Nanobody design against a Halobellus DUF7344 domain-containing protein

The target was a DUF7344 domain-containing protein from Halobellus, possibly a single domain of a longer chain. Its site combined a helical surface, where small nonpolar side chains lay among charged ones, with a neighboring acidic stretch of strand and loop. All structures and binding outcomes here were predicted, with no affinity measurements to support them.

Target sequence: MSPASGGEKLSTAEALELLASETRYRLLRAFCESDLGSDARIALPELLETISETSTEGGDGPGSESDRERERLAVELRHNHLPRLDGRDVIDWDTEADTVARGPTFDELRPLVELIDEHGDELPERW

Starting nanobody sequence: QVQLVESGGGLVQSGDSLRLSCTASGRTFSLLSMGWYRQAPGKRRELVADILRGGITYYADSVKGRFTISRDNTKDTVYLQMNSLKPEDTAVYYCNAWDISELKSYWGKGTQVTVSS

Numbering runs sequentially along each chain, without an antibody numbering scheme. In the starting model, the binder's CDR3 residue W98 rested on target P45, L48 and A74, and its CDR2 residue D50 bonded to target R78 and H79. Binder framework residues R44 and R45 formed salt bridges with the acidic stretch.

The first variant changed Y to L at position 58 in CDR2, and predicted binding was about the same. The tyrosine had lain against target V75 and H79, whereas leucine reached only H79. Binder N96 gained a hydrogen bond to target R78, and binder L103 met target P45. The starting design remained the best so far.

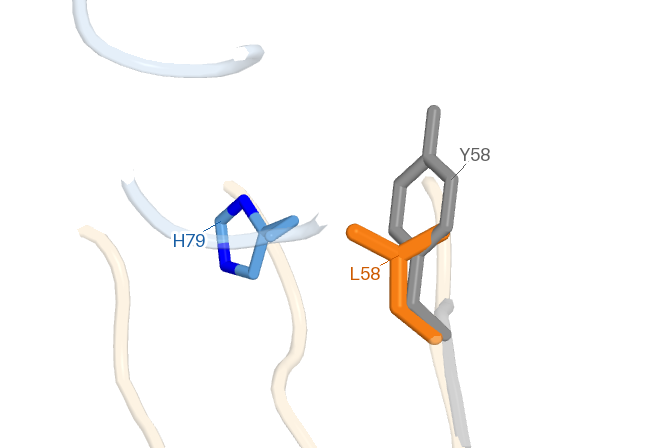
Y to L at position 58 near target H79, with the old binder overlaid on the new pose, the old side chain gray, the new one orange and target residues blue. Dashes in these pictures mark polar contacts in a single prediction; the text goes by what most predictions agree on, which may be fewer bonds.

Substituting Y to F at position 58 also left predicted binding essentially unchanged, and it was not kept. Phenylalanine preserved the contacts with target V75 and H79, suggesting that the tyrosine hydroxyl contributed little.

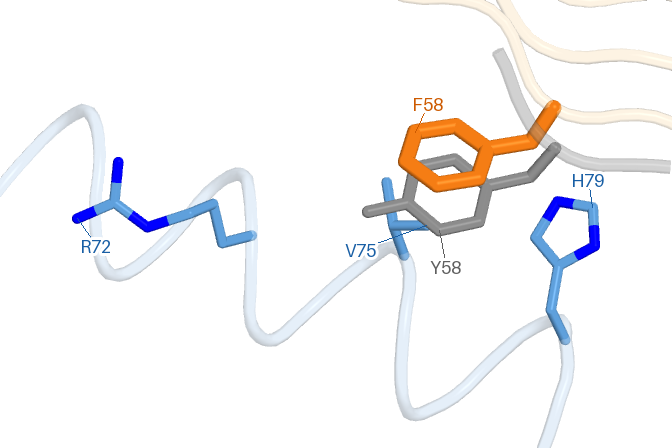
Y to F at position 58, with target R72, V75 and H79.

Next door in CDR2, Y to I at position 59 made no real difference to predicted binding and was set aside. Both side chains only grazed target H79.

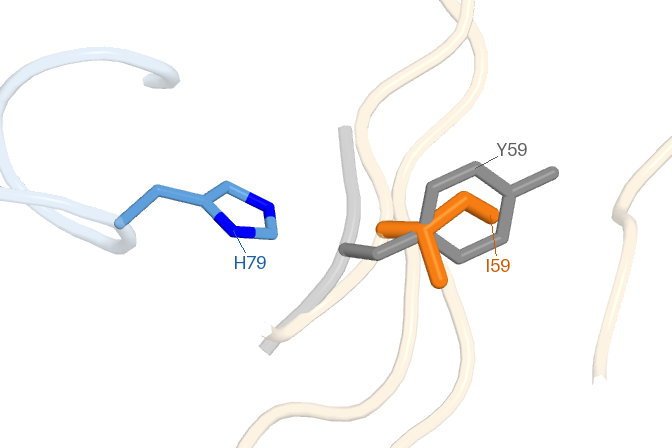
Y to I at position 59, with target H79.

With K to Q at position 104 in CDR3, predicted binding again held level. Neither residue made lasting contact with the target, so the lost charge apparently mattered little. The starting design stayed in place.

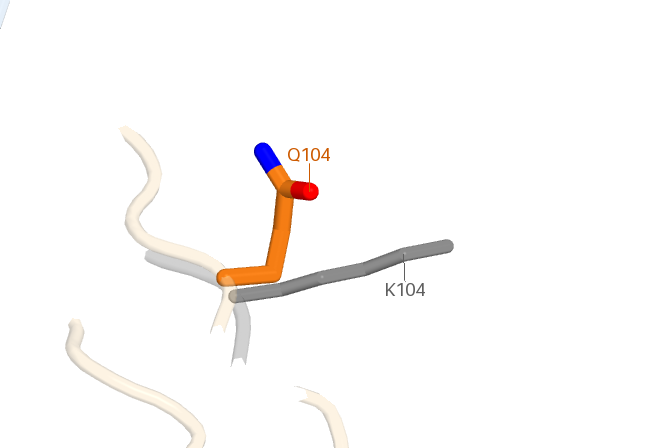
K to Q at position 104, with no target residue near enough to draw.

The next variant combined S to D at position 30 and L to R at position 32 in CDR1 with I to R at position 100 and L to N at position 103 in CDR3. Predicted binding was far weaker, and the variant was dropped. The CDR1 residues had made no consistent target contact, while binder I100 had touched target R70 and E71, and binder L103 had touched target E49. An arginine at 100 might have been repelled by R70, but the variant had no reliable pose and no substitution could be singled out.

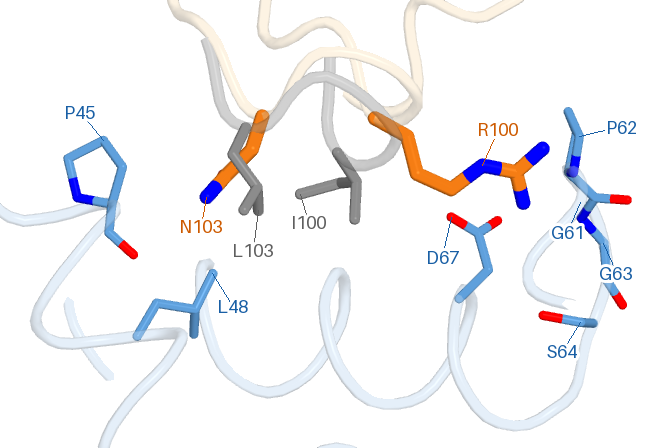
I to R at position 100 and L to N at position 103, overlaid on the earlier pose near target P45, L48, P62 and D67.

Changing L to F at position 52 in CDR2 gave weaker predicted binding and was rejected. Leucine had fitted against target E71 and V75. The variant could not be placed with confidence, so crowding by the larger, rigid ring was only a possible cause.

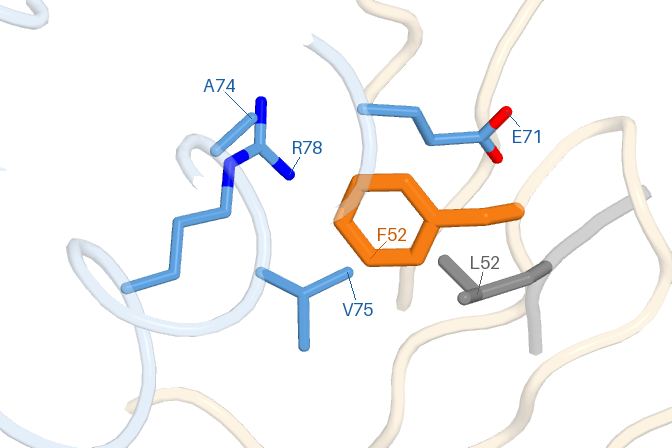
L to F at position 52, with target E71, A74, V75 and R78.

Predicted binding was far weaker after W to K at position 98 in CDR3, which was also discarded. Tryptophan had covered the nonpolar target residues P45, L48 and A74. No dependable pose emerged, but a thin, charged lysine would plausibly cover that patch poorly, especially with target R78 nearby.

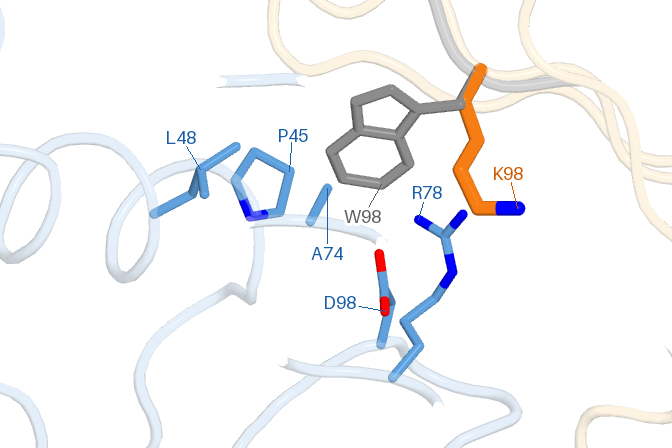
W to K at position 98, overlaid on the earlier pose with target P45, L48, A74, R78 and D98.

The substitution I to F at position 100 made predicted binding stronger. Phenylalanine kept isoleucine's contacts with target R70 and E71 and extended to L48 and A74, probably burying more nonpolar surface. Elsewhere, binder R53 gained a hydrogen bond to the backbone of target D67, and binder S101 met target P62. This became the best design so far.

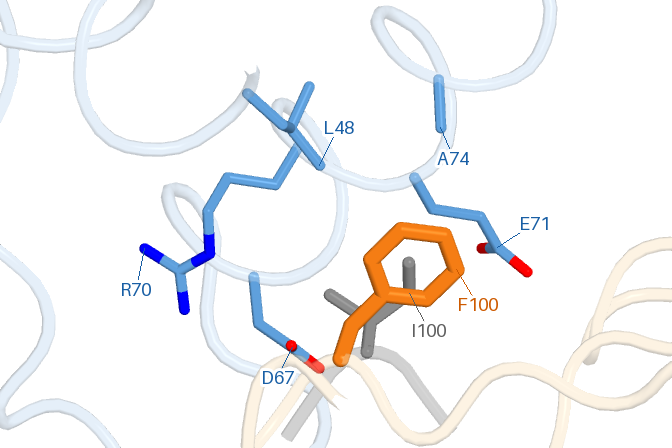
I to F at position 100, with target L48, D67, R70, E71 and A74.

On that background, Y to F at position 58 produced no appreciable change in predicted binding and was not adopted. The ring still lay on target V75 and H79, although binder L31 and S101 lost touch with target P62.

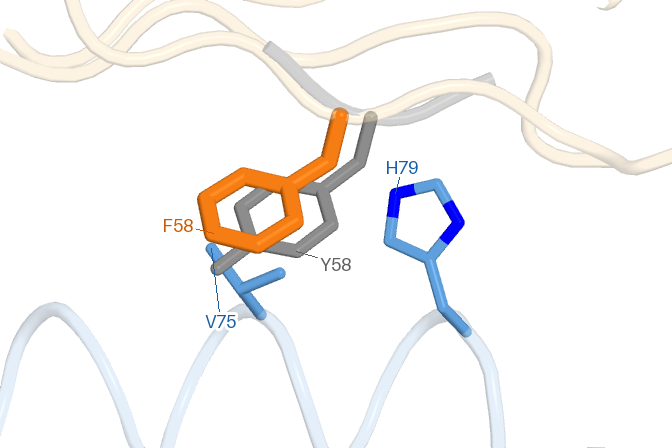
Y to F at position 58, with target V75 and H79.

Another variant brought together F to D at position 29 in CDR1, G to D at position 54, Y to F at position 58 and L to N at position 103. Its predicted binding was far stronger, and all four substitutions were carried forward. Positions 29 and 54 had no stable target contact before or after, and position 58 kept the same partners. Position 103 moved from target E49 and R70 to P45. Binder framework residue Y37 gained a hydrogen bond to target R78 and a contact with T95, while binder L32 replaced S33 against target E71. The interface seemed to have resettled, but the gain could not be assigned to any one substitution.

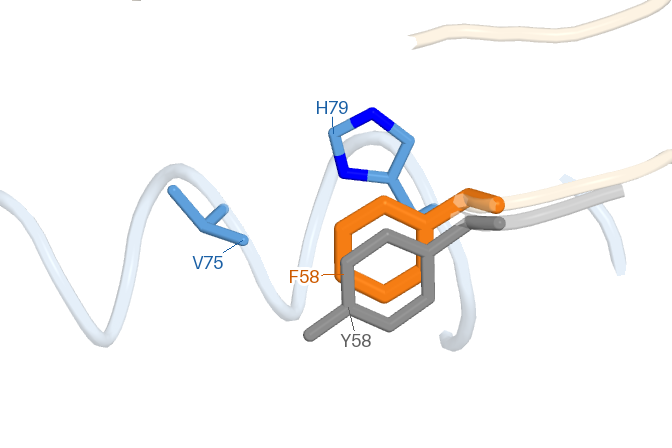
Y to F at position 58 near target V75 and H79, with the old binder overlaid on the new pose.

Stronger predicted binding followed S to N at position 105 in CDR3, making this the best design so far. Serine had only brushed target R78, whereas asparagine hydrogen-bonded to both target R78 and D98. Its longer amide can accept and donate hydrogen bonds, which likely suited that oppositely charged pair. Binder N96 also gained a hydrogen bond to R78.

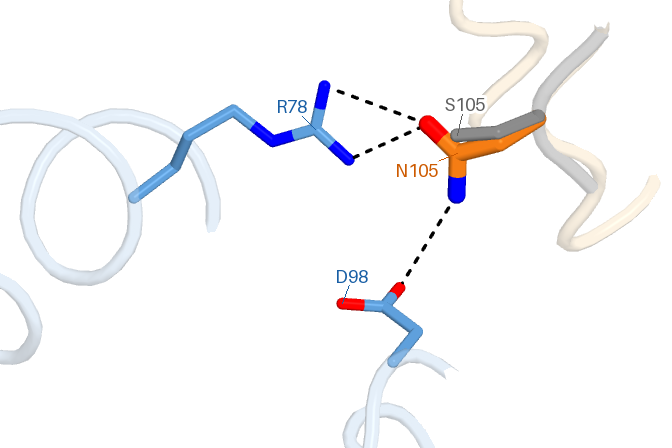
S to N at position 105, with target R78 and D98.

Changing N to E at position 103 left predicted binding far weaker, and asparagine was retained. Glutamate kept the contact with target P45 and even added a salt bridge to R70. However, binder N96 lost its bond to target R78, binder W98 lost target V75, and binder F100 lost target A74. The new charge pair may have pulled CDR3 away from more valuable contacts.

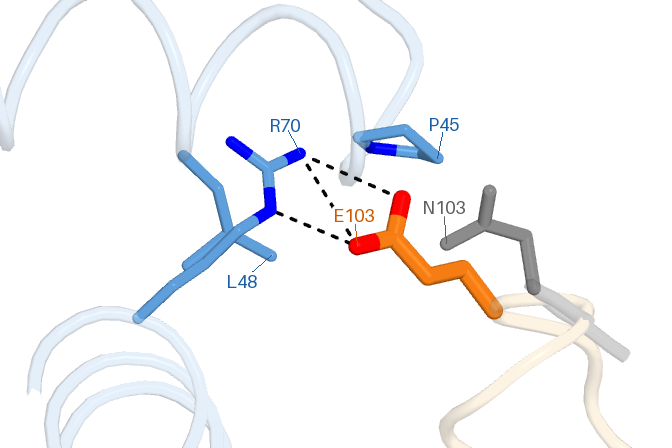
N to E at position 103, with target P45, L48 and R70.

A further variant carried L to M at position 32, W to Y at position 98, S to D at position 101 and N to A at position 105. Predicted binding was far weaker, and none was kept. Position 32 lost target E71, and position 101 had no persistent contact either way. Binder W98 had by then spanned target A74, V75 and R78, but tyrosine reached only R78, and alanine could not make the hydrogen bonds of binder N105. The pose shifted, bringing binder D54 into a salt bridge with target R72. The losses at 98 and 105 were plausible causes, though neither was isolated.

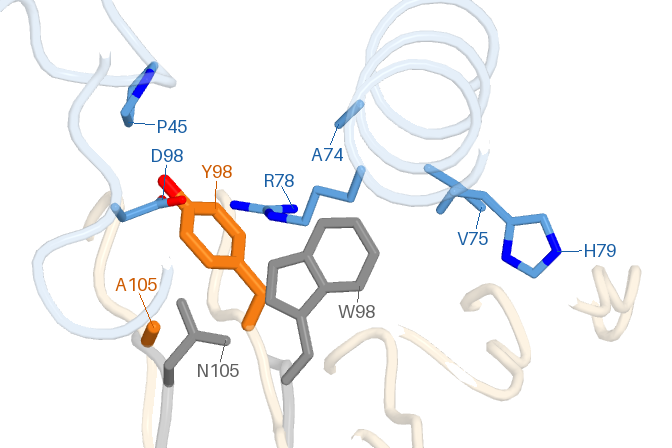
W to Y at position 98 and N to A at position 105, with target A74, V75, R78 and D98.

Reverting F to Y at position 58 left predicted binding much as it was, so phenylalanine stayed. Both rings contacted target V75 and H79. The earlier four-substitution gain therefore probably owed little to this position.

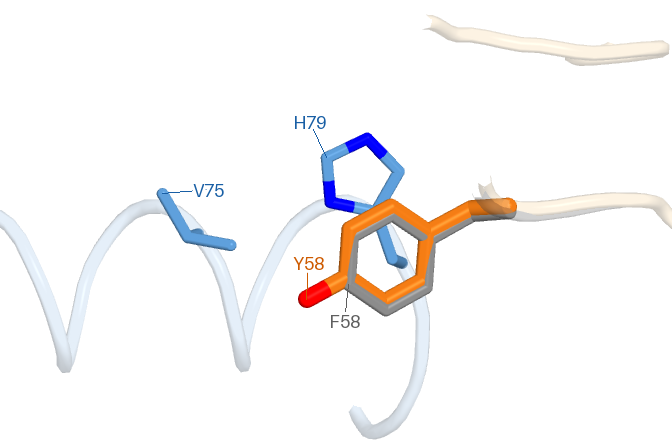
F to Y at position 58, with target V75 and H79.

With F to V at position 100, predicted binding was weaker, and the variant was rejected. Valine only skimmed target E71 and A74 and no longer reached L48 or R70. Together with the isoleucine result, this suggested that the spot needed a large nonpolar side chain.

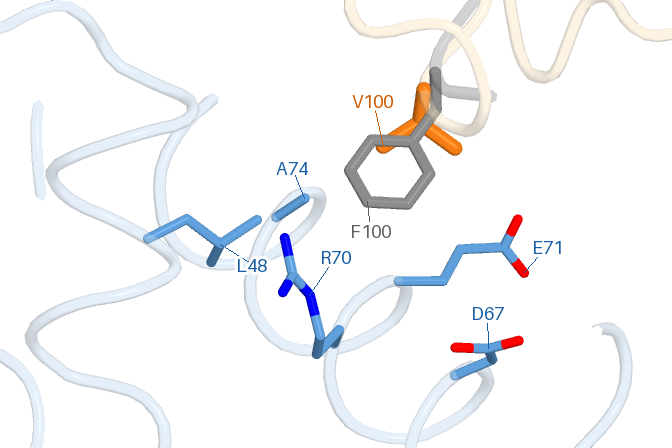
F to V at position 100, with target L48, D67, R70, E71 and A74.

The best design overall carried F to D at position 29, G to D at position 54, Y to F at position 58, I to F at position 100, L to N at position 103 and S to N at position 105. Its predicted binding was far stronger than the starting design's, and its interface was modelled with confidence.

Final nanobody sequence: QVQLVESGGGLVQSGDSLRLSCTASGRTDSLLSMGWYRQAPGKRRELVADILRDGITFYADSVKGRFTISRDNTKDTVYLQMNSLKPEDTAVYYCNAWDFSENKNYWGKGTQVTVSS

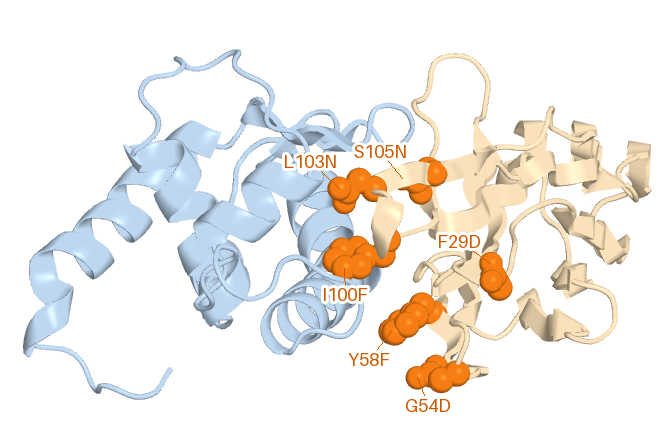
The whole final complex, with the target pale blue, the binder pale orange and side chains that differ from the start as orange spheres.

For this target, the predictions favored large aromatic side chains on the helical surface: binder W98 over target A74, V75 and R78, and binder F100 among target L48, R70, E71 and A74. They also favored neutral polar groups around target R78, where binder Y37, N96 and N105 made hydrogen bonds and N105 also reached target D98. Binder L47 and D50 met target H79, and binder R44 and R45 paired with target D92 and E96, although these positions were never varied.

Leucine was preferred to phenylalanine at binder position 52, while position 58 tolerated tyrosine, phenylalanine or leucine, and the substitutions at 59 and 104 made little difference. The predictions argued against lysine at 98, a small side chain at 100 and glutamate at 103, where an added salt bridge did not make up for the contacts lost along CDR3.